# Minibinder substitutions against N-alpha-acetyltransferase 40

The target was N-alpha-acetyltransferase 40 from Strophariaceae.

Target sequence: MECLFICNAFRLHLLSLQLSSAVIIKHLRGPFPNTFPRESFAHVLRTFRLQVMHSNDLKEGQCNSIWSLFETNMRGMYEASSFGWDPQAKQKELFHSLSRFLLVTDTEKSELVAFTNFRFEVEGGEDLIYCYDLQVSPSTQGVGLGKNMMKELEKIAQSYNMEKIALTVFKANTKAAAFYKAFGFELDLTSPNFLEEEDELDPDEVETTDYEILSKGVPPKLAAAWAETS

Starting binder: GDEEVRRAFRRAKRKIRRRHPQLAKSMSSESLDPNSPNEEVRLYARARRLFREWLELRERGEGEEVARELLEVLERLR

Modelled complex:
């Protein structure tokens, strides 16, 4: 039994290794005001490089940029949460050998402006991508980088026959929750606030939990192909 | 049947996540300590091991004894 479990963990590790280091160029047009309000309707083309990276291939400068962006966006929420702020533990999680990244660089500035951190995992007999973090620099929010990163995660999930993408979100992070729900994420069956008739719990206990787990199913590659041809 | 086992395991997972928020990232499977001083964490670690074992056995039509042991552990977690 332990041998079979080890083999499954090794299988996921092999899937992680098969994930190629791909470079994707995105040209995004946004309402970037350059001058007076009259010209606020001008659209400026910005070019972003999206790159898949294994955590072990990150250079020190990239690790520092990832950490700086995460801390800027999330420290306050972690401090206020039941998770607390433990930077050593979070860095160990982010830069774990099984961690994979989609990095977004502004090509003109050669600057990291967004990332997502994910892993291939088996949970409850399901093969899935768990999205540990999705962060967009405050200076570059509102131009669709989050949506583009999630679309790339969906492509990866489908290519590797993952059944779903799952993630954790703080209830207080209402902008992130709204983003994920607009992208089609729903409350996962394993979320602490998911209710079934057979649960023996105090509803007030559910309301005091400060986070939830969301997931979105990924159609199998074969089923998607059949739907397109029929 | 098999769906009873799956439902019971999901119920235990929801409870553990509510009572031990540090385990909300249980997808990071390295964080469960089978020798934790906390009984609920120990029981859940054992339940998760049994559930994984049961899933493997069920692919071959086996696992009735493991399912019985698993349900006993899950009942202690209710």
């Amino acid at each position: 039994m332990e041998c079979l479990f080890i083999c499954n963990a090794f299988r996921l590790h092999l899937l992680s290794l098969q994930l190629s280091s791909a470079v994707i160029i995105k040209h995004l047009r946004g309402p970037f005001p350059n001058t007076f309000p009259r010209e606020s309707f001008a659209h400026v083309l910005r070019t972003f490089r999206l790159q898949v990276m294994h955590s072990n291939d990150l250079k020190e400068g990239q690790c520092n940029s990832i950490w700086s962006l995460f801390e800027t966006n999330m420290r306050g929420m972690y401090e206020a949460s039941s998770f607390g702020w433990d930077p050593q533990a979070k860095q160990k999680e982010l830069f774990h050998s099984l961690s994979r990244f989609l990095l977004v660089t502004d090509t003109e500035k050669s600057e990291l402006v967004a990332f997502t951190n994910f892993r291939f995992e088996v949970e409850g007999g399901e093969d899935l991508i768990y999205c540990y973090d999705l962060q967009v620099s405050p200076s570059t929010q509102g131009v669709g980088l989050g949506k583009n990163m999630m679309k790339e995660l969906e492509k990866i999930a489908q290519s590797y026959n993952m059944e779903k993408i799952a993630l954790t979100v703080f209830k207080a992070n209402t902008k992130a929750a709204a983003f994920y729900k607009a992208f089609g994420f729903e409350l996962d069956l394993t979320s602490p606030n998911f209710l079934e008739e057979e649960d023996e719990l105090d509803p007030d206990e559910v309301e005091t939990t400060d986070y939830e787990i969301l997931s979105k199913g990924v159609p199998p590659k074969l089923a998607a192909a059949w739907a397109e041809t029929s | 049947g098999d769906e009873e086992v799956r439902r019971a395991f999901r119920r235990a997972k929801r409870k553990i996540r509510r009572r031990h928020p540090q385990l909300a990232k249980s997808m990071s499977s390295e964080s469960l300590d089978p020798n934790s001083p906390n009984e609920e964490v120990r029981l859940y670690a054992r339940a998760r091991r049994l559930f994984r074992e049961w899933l493997e056995l069920r692919e071959r039509g086996e696992g009735e004894e493991v399912a019985r042991e698993l349900l006993e552990v899950l009942e202690r977690l209710r």

All structures here were modeled, so every effect on binding is a prediction, not a measurement.

## R14N/E53K

Binder Arg14, in helix 1, lay along the target's Thr190, Ser191 and Phe194, hydrogen-bonded to the Leu189 backbone and salt-bridged Glu196 and Asp199. Binder Glu53 had no lasting contact.

Predicted affinity was far lower than for the starting design, and no reliable pose emerged. Short, neutral asparagine probably could not replace arginine's reach and charge, though E53K may have contributed.

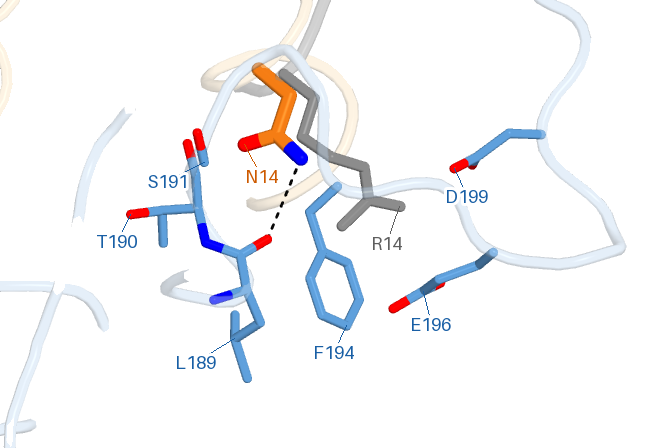
R14N near target Leu189, Glu196 and Asp199, with the old side chain gray, the new one orange and target residues blue. Each close-up shows one of several predicted models, with close polar atoms joined by dashes; the text follows the consensus of the predictions, so the two can differ.

## R18M/R78K

Binder Arg18 hydrogen-bonded to the backbone of the target's Pro192 and touched Leu201 and Glu205. The binder's terminal Arg78 salt-bridged target Glu200.

The variant underperformed in silico. Met18 still met Pro192 and Glu205 but lost the hydrogen bond, and Lys78 found no stable partner. Those losses apparently outweighed new salt bridges from binder Arg10 and Arg11.

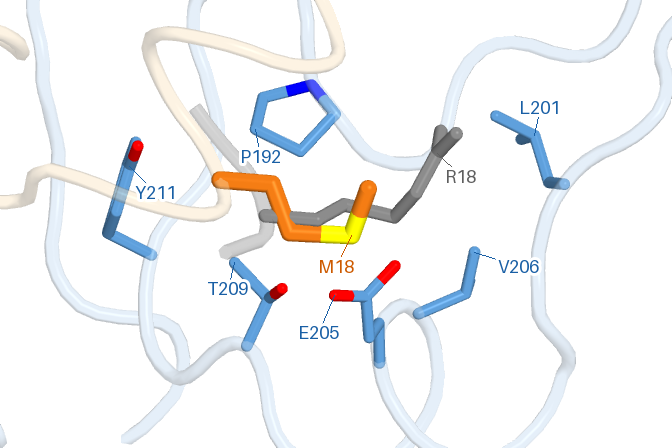
R18M beside target Pro192, Leu201 and Glu205.

## A24S/E30L

Ala24, in the binder loop after helix 1, rested against the target's Phe83 and Tyr211. Binder Glu30 grazed target His96 and Leu98.

Predicted affinity fell sharply, leaving the binder's placement uncertain. Serine's hydroxyl may suit that aromatic surface poorly, but its effect could not be separated from E30L.

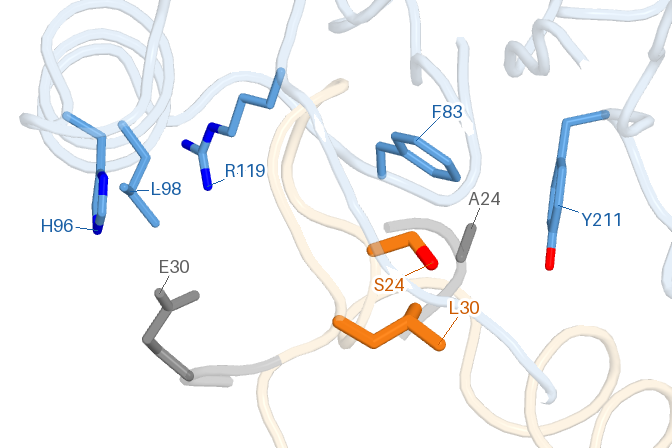
A24S/E30L laid onto the earlier pose, near target Phe83, His96, Leu98 and Tyr211.

## R7K/R78P

Binder Arg7 and Arg78 formed salt bridges with the target's Glu198 and Glu200, respectively.

This pair had lower predicted affinity. Lys7 preserved its bridge, while Pro78 made no lasting contact, so losing the terminal positive side chain seemed the likelier cause.

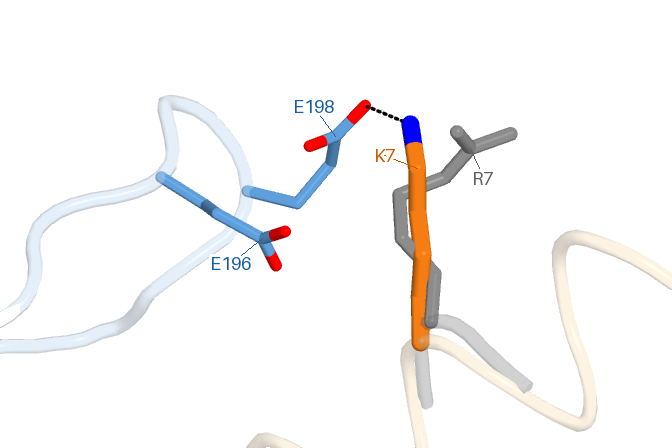
R7K near target Glu196 and Glu198.

## H20F/S26P

Neither the binder's loop residue His20 nor Ser26, at the start of helix 2, touched the target consistently.

The variant outperformed the starting design in silico and became the best design so far. Phe20 remained uninvolved, but Pro26 settled against the target's Glu121, Glu123 and Tyr130. Proline fits well at the start of a helix and may have steadied the backbone while adding contact, although Phe20 could have helped indirectly.

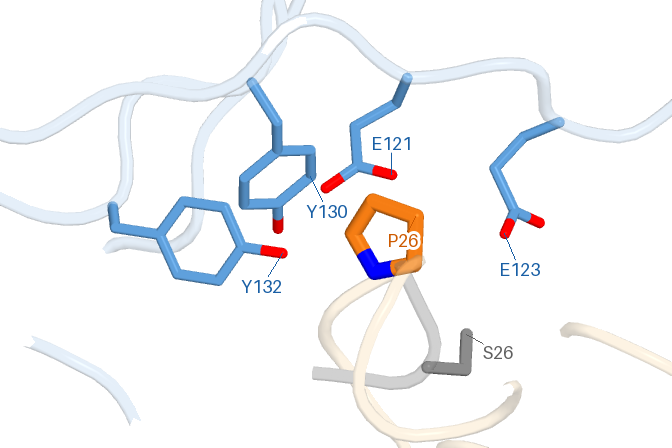
S26P against target Glu121, Glu123 and Tyr130.

## R7V/R11M

Binder Arg7 now only brushed the target's Glu196 and Glu198. One turn along, Arg11 salt-bridged target Glu198 and touched Asp199.

Compared with the best design so far, predicted affinity was much lower, with no dependable pose. Putting hydrophobic side chains opposite an acidic loop probably removed useful electrostatic attraction.

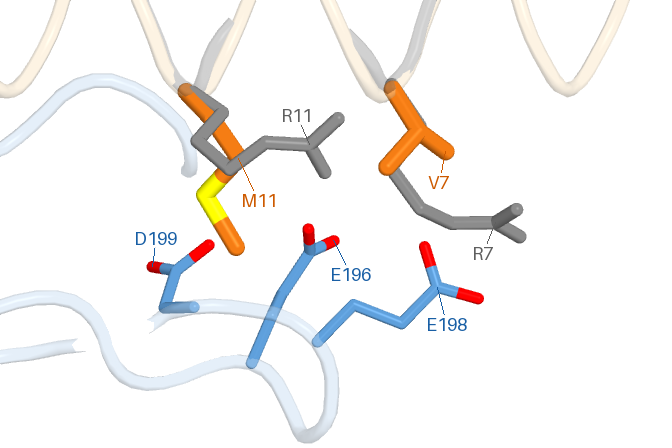
R7V/R11M laid onto the earlier pose, facing target Glu196, Glu198 and Asp199.

## R14P/R18F

Binder Arg14 and Arg18 hydrogen-bonded to the target backbone at Leu189 and Pro192, respectively, and Arg14 also bridged to Glu196 and Asp199.

The variant underperformed severely in silico and could not be placed with confidence. Neither new side chain can donate those hydrogen bonds, and a mid-helix proline may also have distorted helix 1.

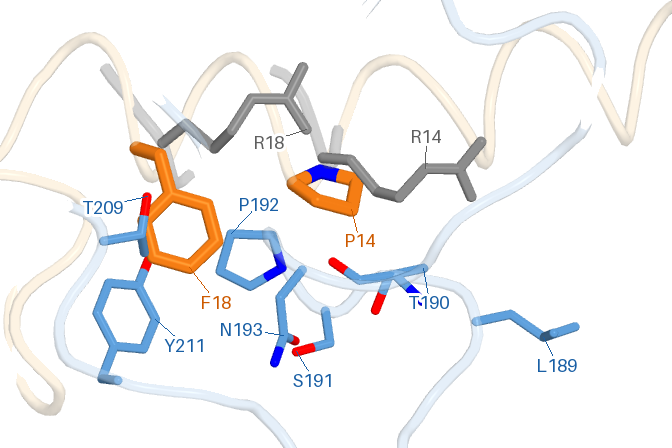
R14P/R18F laid onto the earlier pose, along target Leu189 to Asn193.

## S29I

Ser29, in the binder's helix 2, had no regular partner on the target.

Predicted affinity rose, making this the best design so far. Ile29 only grazed the target's Glu123, and binder Arg17 lost a backbone hydrogen bond to target Tyr211. The contacts did not explain the gain.

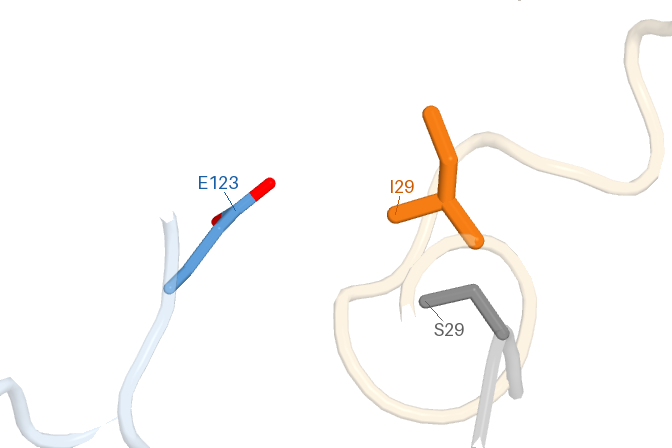
S29I near target Glu123.

## R10F/A24L

Binder Arg10 lay against the target's Leu189 and Thr190, while Ala24 sat by target Phe83 and Tyr211.

In silico, the variant underperformed by a wide margin. The pose shifted: Phe10 kept the old contacts and added target Gly124, but Leu24 lost Phe83 and scarcely reached Tyr211. Leucine may have been too bulky there, though either substitution could have moved the binder.

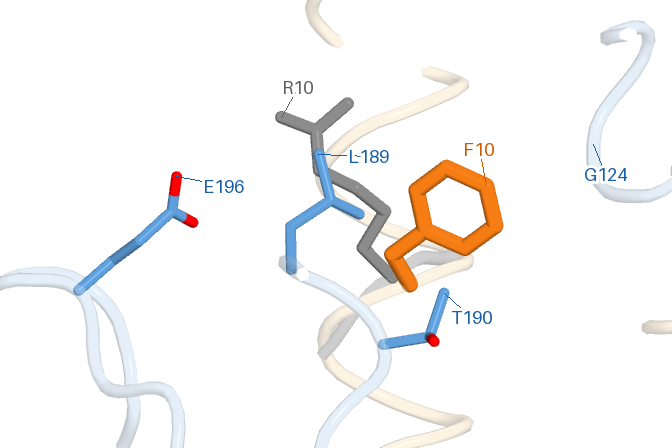
R10F near target Gly124, Leu189 and Thr190.

## P26M/R78V

Binder Pro26 contacted the target's Glu121 and Tyr130. Binder Arg78 salt-bridged target Glu200 and hydrogen-bonded to the Glu198 backbone.

Predicted affinity dropped steeply. Neither Met26 nor Val78 held a steady contact, so the variant probably paid for giving up both sites.

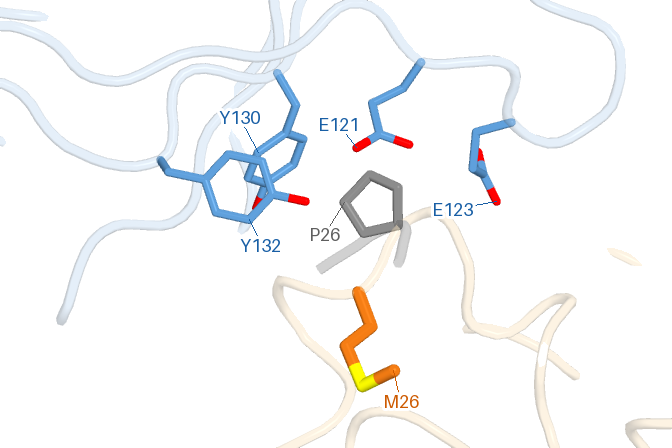
P26M near target Glu121, Glu123 and Tyr130.

## R18V/A24T

Binder Arg18 reached the target's Pro192, Leu201 and Glu205, and Ala24 nestled against target Phe83 and Tyr211.

The result was a far lower predicted affinity. Val18 lost the hydrogen bond to Pro192 and kept only faint contacts, whereas Thr24 retained both aromatic neighbors and added target Thr168. That pointed toward valine's short reach, without ruling out a cost from threonine.

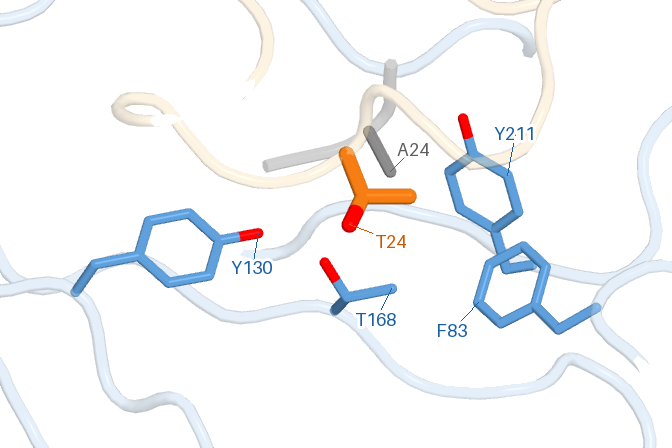
A24T among target Phe83, Thr168 and Tyr211.

## R14E

Binder Arg14 still joined the target's Leu189 backbone to salt bridges with Glu196 and Asp199.

This substitution alone made the design underperform drastically in silico, and no credible pose remained. Glutamate would likely repel both acidic partners and could not donate the backbone hydrogen bond. With the asparagine and proline variants, this suggested that Arg14 was a central anchor.

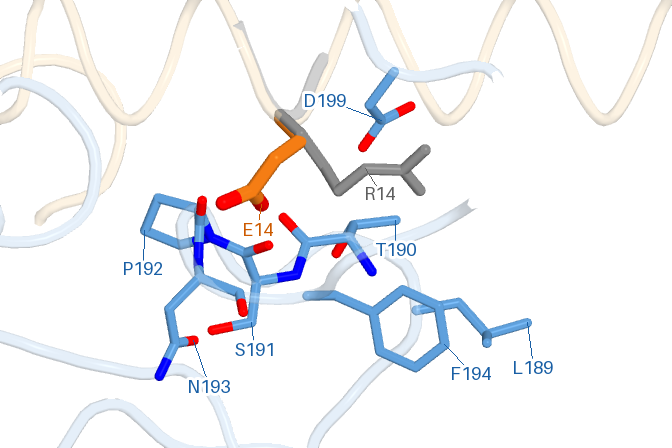
R14E laid onto the earlier pose, near target Leu189, Phe194 and Asp199.

## P26L

Binder Pro26 sat against the target's Glu121 and Tyr130.

Predicted affinity was lower with leucine, even though it kept both contacts and also touched target Glu123. Proline's advantage may therefore lie in its constrained backbone, which would fit the methionine result too.

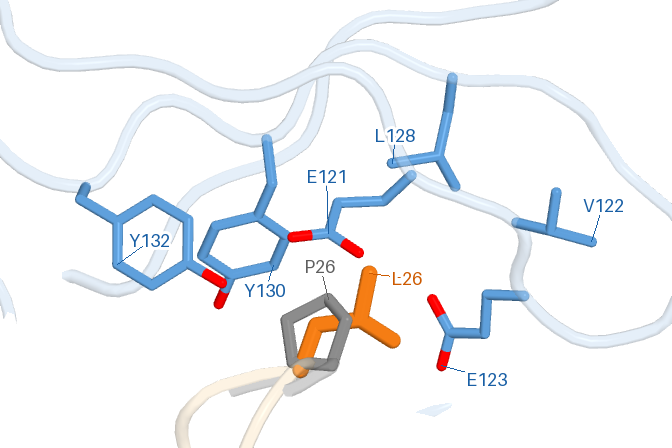
P26L beside target Glu121, Glu123 and Tyr130.

## F9Y/M27Q

Phe9, in the binder's helix 1, made no lasting target contact. Met27, in helix 2, by now only skimmed the target's His96, Arg119 and Tyr132.

The pair outperformed the best design so far in silico and took its place. Tyr9 just reached target Gly124. Gln27 contacted target Glu93 and Tyr132, hydrogen-bonding to Arg119 through its side chain and to Tyr132 through its backbone. An amide plausibly suited this polar patch better than methionine, though M27Q was never tried alone.

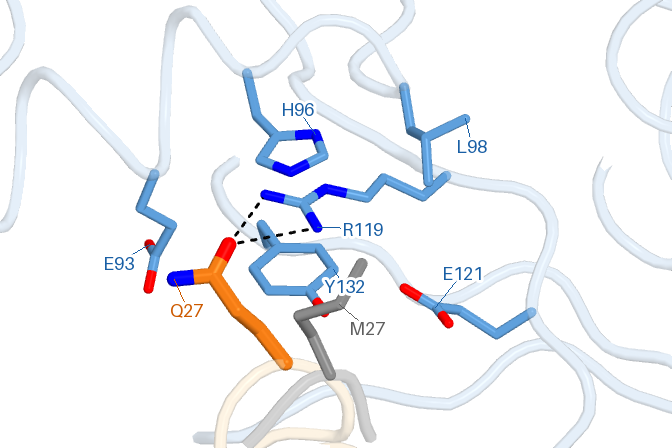
M27Q among target Glu93, Arg119 and Tyr132.

## R10K/E59Q

Binder Arg10 leaned on the target's Leu189 and Thr190, while binder Glu59 had no consistent partner.

Predicted affinity was essentially unchanged, and the variant was not carried forward. Lys10 made the same contacts and Gln59 stayed uninvolved. Lysine seemed an adequate stand-in, being similarly long and positively charged.

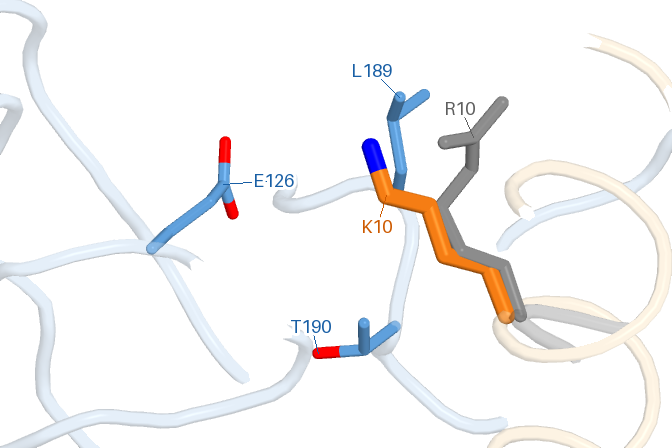
R10K near target Glu126, Leu189 and Thr190.

## E30R/E56K

Binder Glu30 sat close to the like-charged Glu123 of the target. Glu56, in the binder's helix 3, lightly touched target Phe5.

The variant heavily underperformed in silico. Arg30 salt-bridged target Glu121 and Glu123, and Lys56 bridged to target Glu126 and Glu163, but in a different pose. The reversed charges may have drawn the binder into a less favorable arrangement.

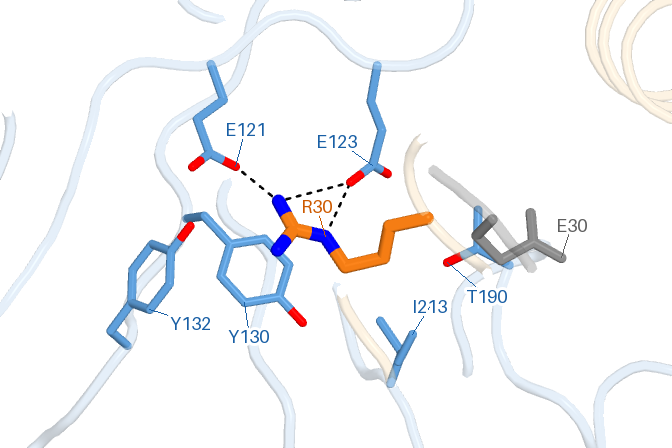
E30R near target Glu121, Glu123 and Tyr130, with the old binder laid onto the new pose.

## R10Y/L55F

Binder Arg10 contacted the target's Leu189 and Thr190, and Leu55, in helix 3, brushed target Gly125.

Predicted affinity declined. Tyr10 kept Thr190 and hydrogen-bonded to the target's Gly124 backbone but lost Leu189, while Phe55 pressed against Gly125. Removing positive charge near an acidic surface may have hurt, here and with Phe10, although both came with another substitution.

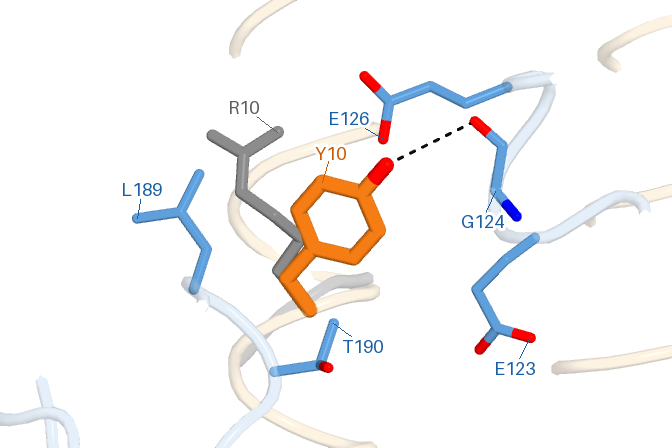
R10Y near target Gly124, Leu189 and Thr190.

## The final design

The best design overall carried F9Y/H20F/S26P/M27Q/S29I. Its predicted affinity was far higher than that of the starting binder, and its interface was modeled with confidence.

Final binder: GDEEVRRAYRRAKRKIRRRFPQLAKPQSIESLDPNSPNEEVRLYARARRLFREWLELRERGEGEEVARELLEVLERLR

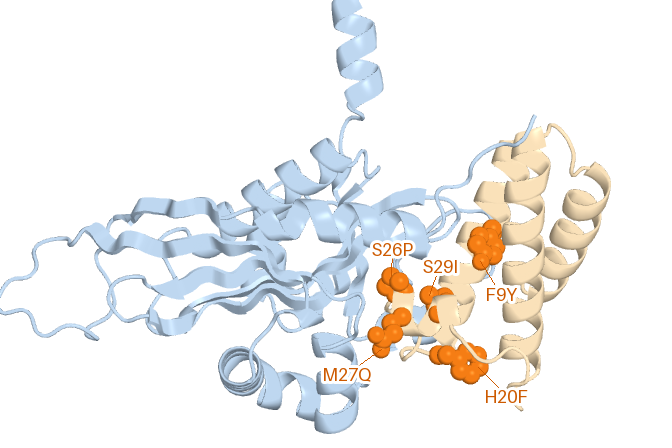
The final complex, with the target pale blue, the binder pale orange and side chains that differ from the start as orange spheres.

## What this target wants from a binder

The predictions favored long, positively charged side chains along helix 1, facing the target's loop from Leu189 to Leu201. The clearest case was Arg14, which combined a backbone hydrogen bond with salt bridges. Arg11 and Arg18 also appeared valuable, and lysine seemed acceptable at position 10. Binder Lys13 and Arg17 bridged to target Glu123 but were never varied. At the terminus, every variant that replaced Arg78, which paired with target Glu200, had lower predicted affinity, though each carried another substitution.

Around the start of helix 2, the models favored small Ala24 against the target's Phe83 and Tyr211, rigid Pro26 against Tyr130, and hydrogen-bonding Gln27 beside Arg119. The evidence for Ala24 and Gln27 came only from paired substitutions. Isoleucine was preferred to serine at position 29, for unclear reasons.

The predictions argued against acidic or hydrophobic replacements for the anchoring arginines, flexible side chains at position 26, and reversing the charges at 30 and 56 together. New salt bridges or extra contacts were not enough to raise predicted affinity when the pose changed or an established anchor was lost.